# Editing a nanobody against an N-acetyltransferase domain-containing protein

The target is an N-acetyltransferase domain-containing protein: MGDLEIRPTTAEDIPAVVAMLADDPLGARRESPDDLGPYLAAFERLRVDPNQHLVVAVRDGRVVGTLQLTIVPGLSRRGATRSIVEGVRIHRDERGGGLGTQLIEWAIDESRRQNCHLVQLTSDKTRTDAHRFYERLGFEASHTGFKLQL

The starting nanobody, numbered sequentially along its chain: DVQLVESGGGLVQPGGSLRLSCAASGRTDNILVMGWFRQAPGKEREFIGAIYRLSGSTYYAVSEKGRFTISRDNSKNTLYLQMNSLRPEDTAVYYCAAKAGLNRFEREESYQYWGQGTLVTVSS

The predicted pose of the binder on its target:
Amino acid sequence: MGDLEIRPTTAEDIPAVVAMLADDPLGARRESPDDLGPYLAAFERLRVDPNQHLVVAVRDGRVVGTLQLTIVPGLSRRGATRSIVEGVRIHRDERGGGLGTQLIEWAIDESRRQNCHLVQLTSDKTRTDAHRFYERLGFEASHTGFKLQL
Amino acid sequence: DVQLVESGGGLVQPGGSLRLSCAASGRTDNILVMGWFRQAPGKEREFIGAIYRLSGSTYYAVSEKGRFTISRDNSKNTLYLQMNSLRPEDTAVYYCAAKAGLNRFEREESYQYWGQGTLVTVSS
Repeated sequence: MGDLEIRPTTAEDIPAVVAMLADDPLGARRESPDDLGPYLAAFERLRVDPNQHLVVAVRDGRVVGTLQLTIVPGLSRRGATRSIVEGVRIHRDERGGGLGTQLIEWAIDESRRQNCHLVQLTSDKTRTDAHRFYERLGFEASHTGFKLQL
Repeated sequence: DVQLVESGGGLVQPGGSLRLSCAASGRTDNILVMGWFRQAPGKEREFIGAIYRLSGSTYYAVSEKGRFTISRDNSKNTLYLQMNSLRPEDTAVYYCAAKAGLNRFEREESYQYWGQGTLVTVSS
């Protein structure tokens, strides 16, 4: 098994990242892999934001995973900083091999470097395998998430 | 179902170095974090540091002064603690520990598996 590298995303990575987002029952309904314009525009905004860490996992020169980490300064809890994990995706050919755990380990380590006291995420209610995965890693499903469409 | 065995303890002079080993066996596939703790006579057990088993990233106690290095050999399921510039106050029983979750690994109560400990004595 080749060594895994987790590094900042570049514009050249975006097609592979979008393909992974779309390779998913929920993602296939909401992503447009044939139109990269919106993604490249969003990437430029992410790239310059010091609180946004979009990363890729690379093995043998190939993008095999992705994760977005947001650092959220807060006022409550004596000014505690937390982080939010989003967009965790693993290339179909690499699923089940521990890559997801290594991405989360990276996110936790980066969160500690940023002096975060808490790492949080949300997962669609229908993704029961993902729920089991995160619970096994030590996450608690302690809160209800609410969304309002605008 | 997971057994941890420390080795490498012994008597060493101040300023010396020692490398401790912790061999893990059994059902280790669910172990995500391994850590080192120590307990000096009359004191509470204290956290030294931890390592993520898969990525190899390390974290050290805030009080750690950079004299100790944690590493691993995944092919042998073995955790190491390299201790340099040893002082008499480093005299303690050193424990290896392992856990399944990634949360709260500085806390001894979060660890499910423990070795029996290896004694390190630093004395002239």

All structures and binding outcomes here are computed predictions, not laboratory measurements.

## Trial 1: What does Leu102Ile do?

In the binder's CDR3 loop, Leu102 rests against target Glu105, Ile108 and Leu137, and its backbone hydrogen-bonds to that of Leu137.

Prediction: The variant is expected to bind worse than the start, and it has no reliable bound position. Isoleucine branches closer to the backbone, which may disturb both the packing and the hydrogen bond.

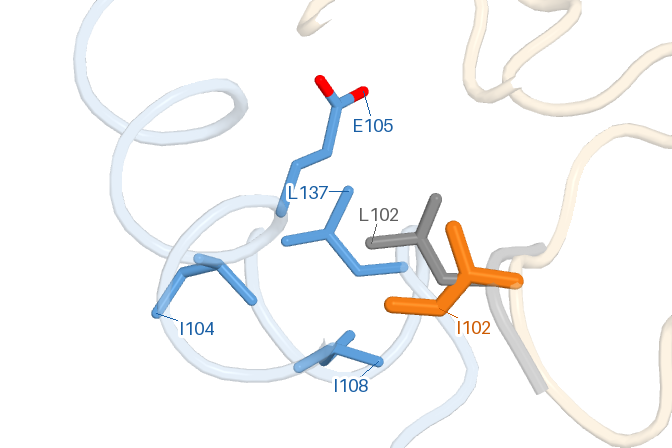
Leu102Ile overlaid on the earlier pose, with the old side chain gray, the new one orange, and target Glu105, Ile108 and Leu137 blue. Dashes in these pictures mark polar contacts in a single prediction; the discussion ignores those that don't recur across predictions.

## Trial 2: How do Tyr52His and Ser55Gln fare together?

Both CDR2 residues meet target Glu105, Tyr52 by packing and Ser55 through backbone and side-chain hydrogen bonds.

Prediction: The pair is predicted to impair binding, leaving the nanobody's placement uncertain. Glutamine may be too long to replace serine here, but either edit could be responsible.

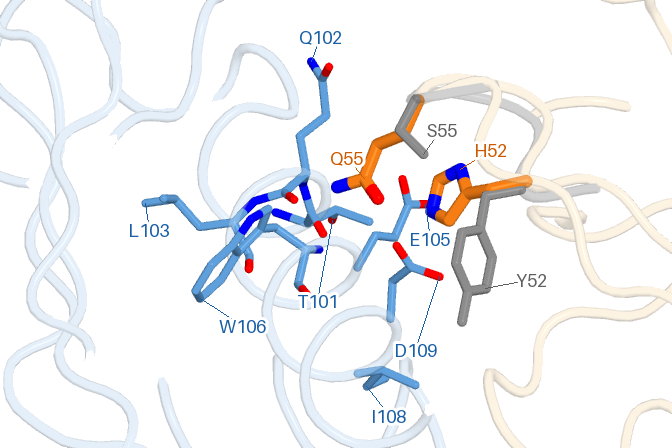
Tyr52His and Ser55Gln overlaid on the earlier pose, near target Glu105, Ile108 and Asp109.

## Trial 3: What happens with Phe105Asp?

The binder's Phe105, in CDR3, lies against target Arg112.

Prediction: Binding is predicted to weaken, and no dependable complex emerges. Although aspartate could pair with arginine's charge, it probably cannot replace the ring's broad nonpolar surface.

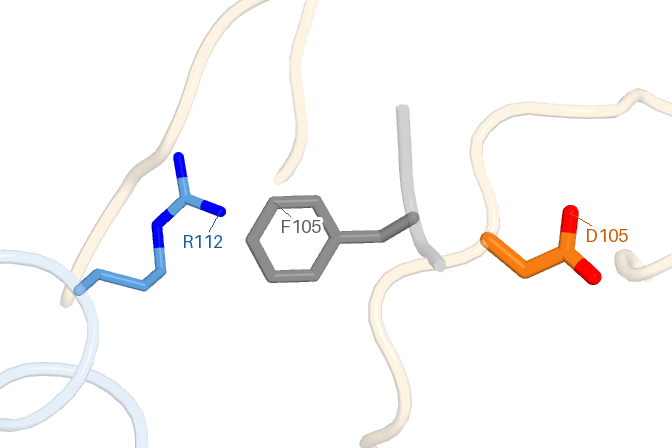
Phe105Asp beside target Arg112.

## Trial 4: What does Gly101Trp change?

Gly101 in CDR3 only grazes target Arg136, Leu137 and Gly138, where a helix gives way to a loop.

Prediction: This variant is predicted to bind worse and cannot be placed with confidence. Tryptophan may be too bulky, or a poor match for the polar backbone at the helix end.

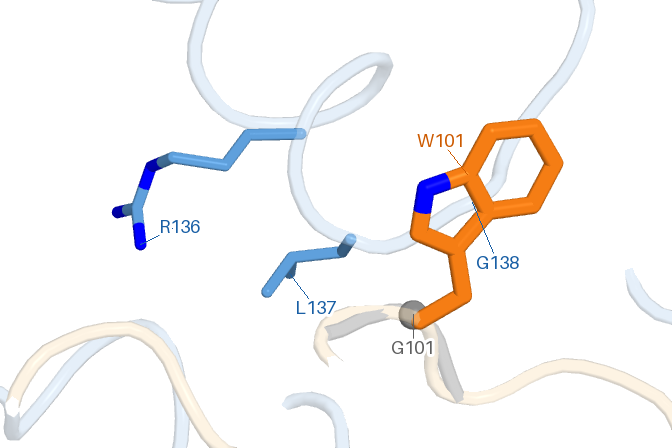
Gly101Trp overlaid on the earlier pose, with target Arg136, Leu137 and Gly138.

## Trial 5: How does Gly101Leu compare?

The same glycine, skimming target Arg136 through Gly138, now gives way to a medium-sized nonpolar residue.

Prediction: Leucine is predicted to impair binding relative to the start, with no clear docking arrangement. As with tryptophan, a greasy side chain may find little to suit it here.

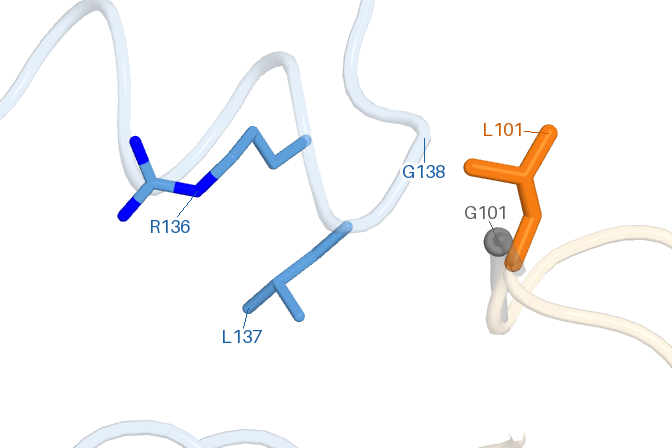
Gly101Leu with target Arg136, Leu137 and Gly138.

## Trial 6: What is the effect of Phe105Tyr?

This edit adds a hydroxyl to the CDR3 ring that leans on target Arg112.

Prediction: The nanobody is predicted to bind more weakly, and its contacts are uncertain. Together with the aspartate result, this suggests that the position prefers a wholly nonpolar side chain.

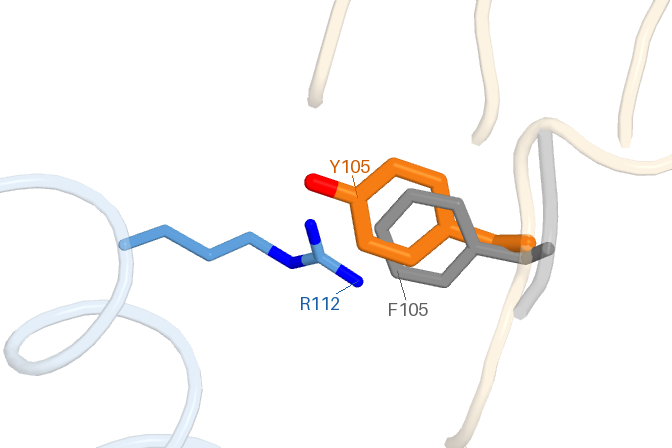
Phe105Tyr beside target Arg112.

## Trial 7: What about Asn103Tyr?

Asn103 in CDR3 sits against Gly138 in a target loop.

Prediction: Worse binding is predicted, without a trustworthy bound structure. Glycine allows a close approach to the target backbone, which may leave too little room for tyrosine.

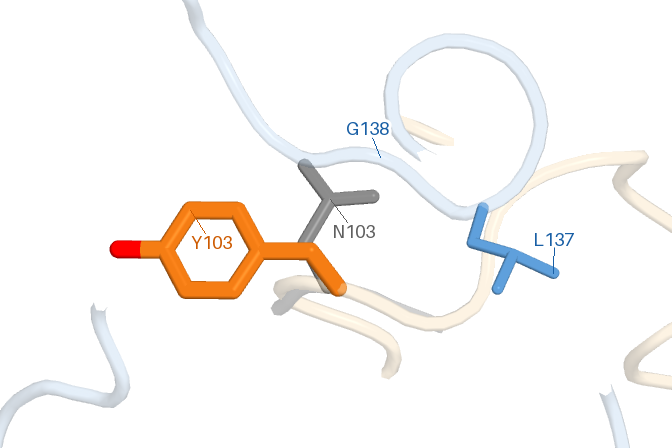
Asn103Tyr near target Leu137 and Gly138.

## Trial 8: How does Phe105Ile fare?

Here the binder's ring against target Arg112 becomes a branched aliphatic side chain.

Prediction: Computed binding is about the same, so the start remains the best design so far. Ile105 also packs against the arginine, suggesting that nonpolar contact matters more than aromaticity.

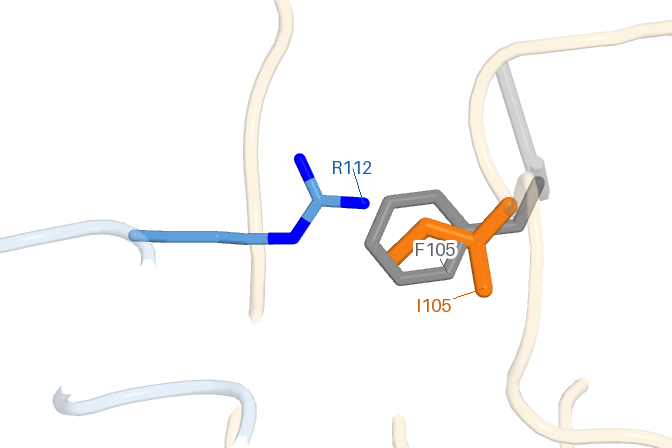
Phe105Ile beside target Arg112.

## Trial 9: What does Leu54Tyr do?

Leu54 in CDR2 contacts Thr101 and Gln102 on a target helix.

Prediction: The edit is predicted to improve binding and is carried forward. Tyr54 keeps those contacts and adds packing and a backbone hydrogen bond to target Glu105, so it probably helps by covering more of the helix.

Other binder contacts shift too. Tyr52 gains packing against target Ile108 and Asp109 and a hydrogen bond to Arg112. Meanwhile, binder Leu102 stops packing against target Leu137, and binder Glu106 loses its salt bridge to Arg112.

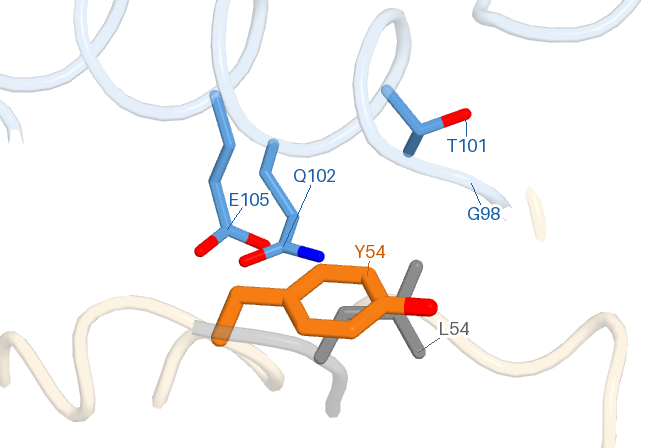
Leu54Tyr with target Thr101, Gln102 and Glu105.

## Trial 10: What happens with Tyr52Leu?

In the best design so far, Tyr52 of CDR2 lies across target Glu105, Ile108 and Asp109 and hydrogen-bonds to Arg112.

Prediction: This variant is predicted to bind far more tightly, and Leu52 is kept. The leucine only brushes target Glu105 and Asp109, but the salt bridge from binder Glu106 to Arg112 returns. The smaller side chain may free the arginine for a better partner, so a residue with many contacts is not necessarily helping.

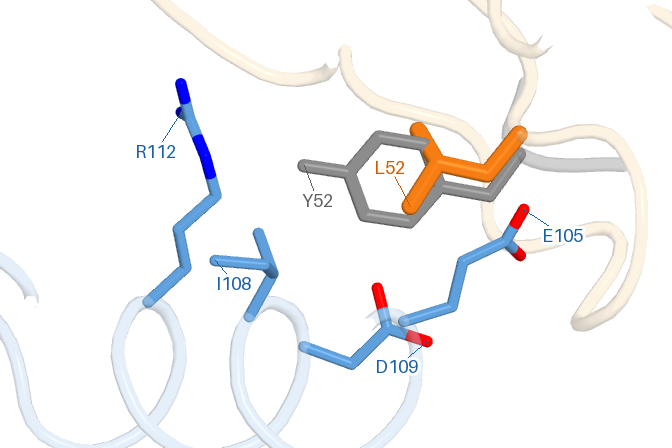
Tyr52Leu with target Glu105, Ile108, Asp109 and Arg112.

## Trial 11: What does Arg53Ala change?

Arg53 in CDR2 makes only glancing contact with target Glu105.

Prediction: The edit is predicted to impair binding. Ala53 touches the glutamate just as lightly, so the contacts do not explain the difference.

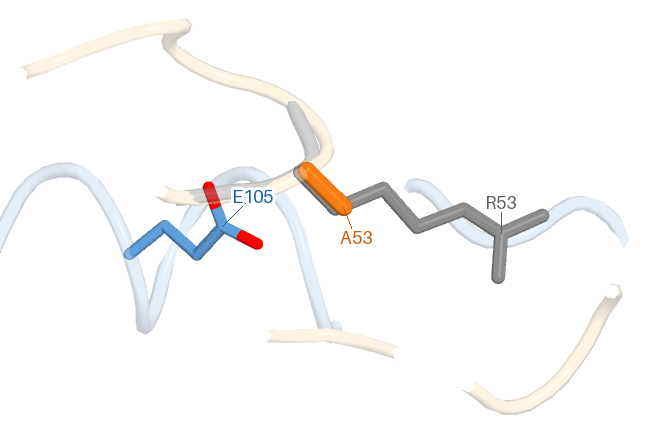
Arg53Ala near target Glu105.

## Trial 12: What is the effect of Tyr59Phe?

Tyr59 in CDR2 rests on target Arg112 and, in the best design so far, hydrogen-bonds to Asp109.

Prediction: The variant is expected to bind more weakly. Phe59 keeps the packing, and binder Leu52 settles against target Glu105, but the bond to Asp109 disappears. The missing hydroxyl is the likely cause.

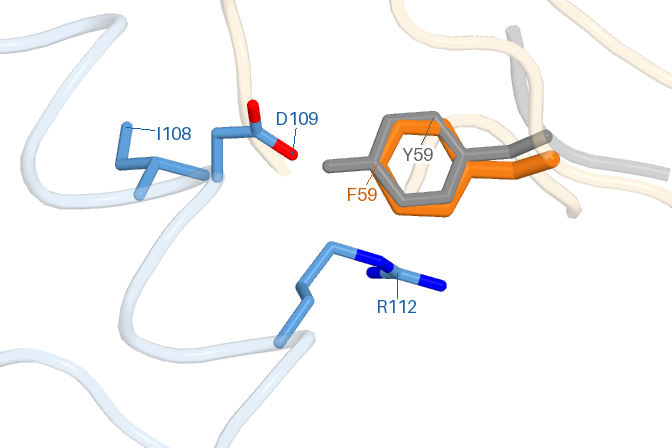
Tyr59Phe with target Ile108, Asp109 and Arg112.

## Trial 13: How do Arg53Tyr and Gly101Arg fare together?

Both binder residues touch the target lightly, Arg53 at Glu105 and Gly101 along Arg136 through Gly138.

Prediction: The pair is predicted to improve binding, and both edits join the best design so far. Tyr53 still only grazes the glutamate. Arg101 hydrogen-bonds to the backbone of target Glu135 and lies along Leu137 and Gly138, while binder Leu102 regains its packing against Leu137.

Arginine's flexible stem and polar tip may suit this helix end better than tryptophan or leucine does. Neither edit is tested alone, however, so the gain belongs to the pair.

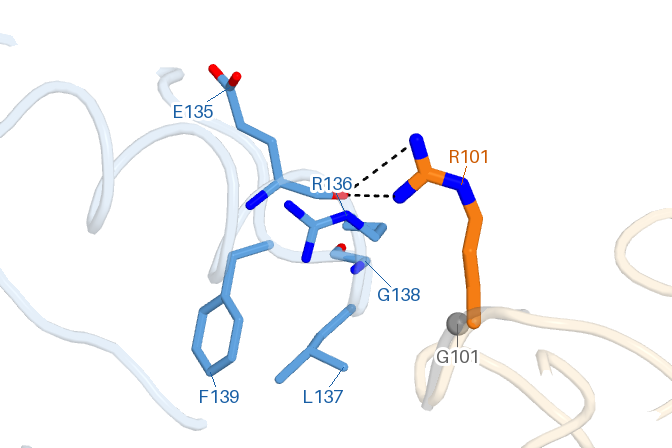
Gly101Arg with target Glu135, Leu137 and Gly138.

## Trial 14: What do Leu32Tyr and Arg101Ile do?

Leu32 in CDR1 contacts target Thr101. Arg101 in CDR3 bonds to the target's Glu135 backbone and covers Leu137 and Gly138.

Prediction: Binding is predicted to be far worse, with no convincing placement on the target. Isoleucine cannot supply arginine's side-chain hydrogen bond, and tyrosine may crowd Thr101, though their effects cannot be separated.

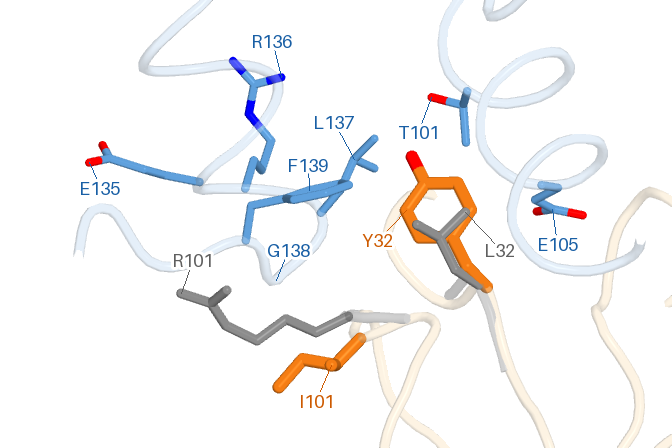
Leu32Tyr and Arg101Ile overlaid on the earlier pose, with target Thr101, Glu135, Leu137 and Gly138.

## Trial 15: What about Tyr54Val with Leu102Ile?

Binder Tyr54 spans target Thr101, Gln102 and Glu105, while binder Leu102 meets Glu105, Ile108 and Leu137. Both also make backbone hydrogen bonds.

Prediction: This combination is predicted to bind much more weakly, and its bound geometry is unresolved. Valine probably covers less of the helix, but its share is unclear because Leu102Ile alone is already unfavorable in the starting design.

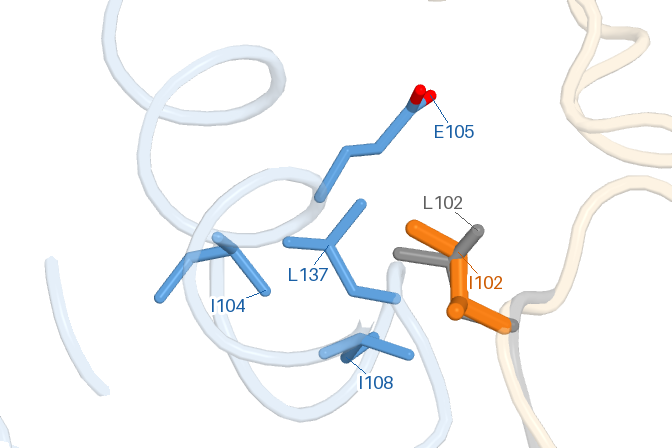
Leu102Ile overlaid on the earlier pose, with target Glu105, Ile108 and Leu137.

## Trial 16: How does Phe105Ser compare?

The binder's Phe105, still against target Arg112, becomes small and polar.

Prediction: The edit is predicted to impair binding severely, leaving no reliable complex. Serine offers little nonpolar surface, which fits the apparent preference for phenylalanine or isoleucine.

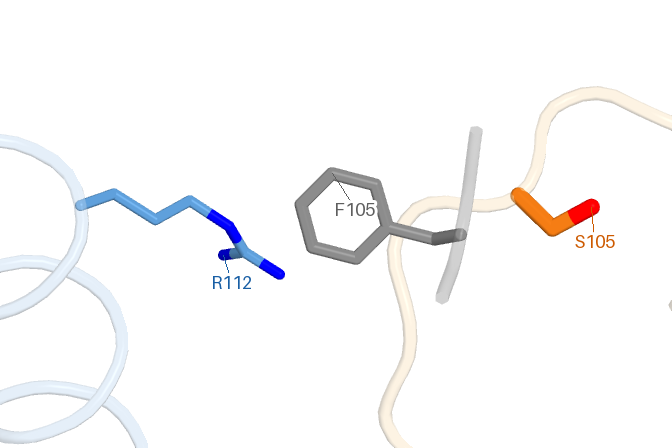
Phe105Ser beside target Arg112.

## What does this target want from a binder?

The best design overall comes from trial 13 and carries Tyr52Leu, Arg53Tyr, Leu54Tyr and Gly101Arg. It is predicted to bind far better than the start, through a confidently modelled interface.

Its sequence is: DVQLVESGGGLVQPGGSLRLSCAASGRTDNILVMGWFRQAPGKEREFIGAILYYSGSTYYAVSEKGRFTISRDNSKNTLYLQMNSLRPEDTAVYYCAAKARLNRFEREESYQYWGQGTLVTVSS

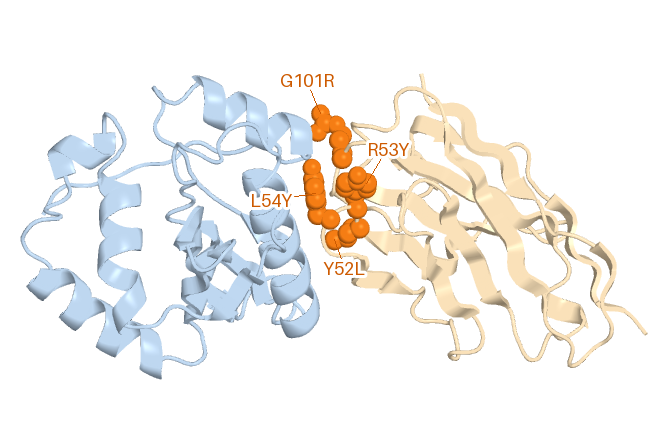
The final complex, with the target pale blue, the binder pale orange and side chains that differ from the start as orange spheres.

Along the target helix from Thr101 to Arg112, the predictions favor broad packing combined with hydrogen bonds to the acidic residues. Binder Leu32 and Tyr54 cover the Thr101 end, and the backbones of binder Tyr54 and Ser55 bond to target Glu105. The hydroxyl-bearing binder residues Ser55, Ser57 and Tyr59 engage target Asp109.

Around target Arg112, they favor nonpolar phenylalanine or isoleucine at binder position 105, alongside a salt bridge from binder Glu106. Leucine is preferred to tyrosine at binder position 52, perhaps because it makes room for that bridge.

Near target Glu135 to Gly138, the favored binder has leucine at 102, compact asparagine at 103 and arginine at 101, the last tested only alongside Tyr53.

The predictions argue against polar groups at binder position 105, tryptophan or leucine at 101, isoleucine at 102, tyrosine at 103, alanine at 53 and removing the hydroxyl at 59.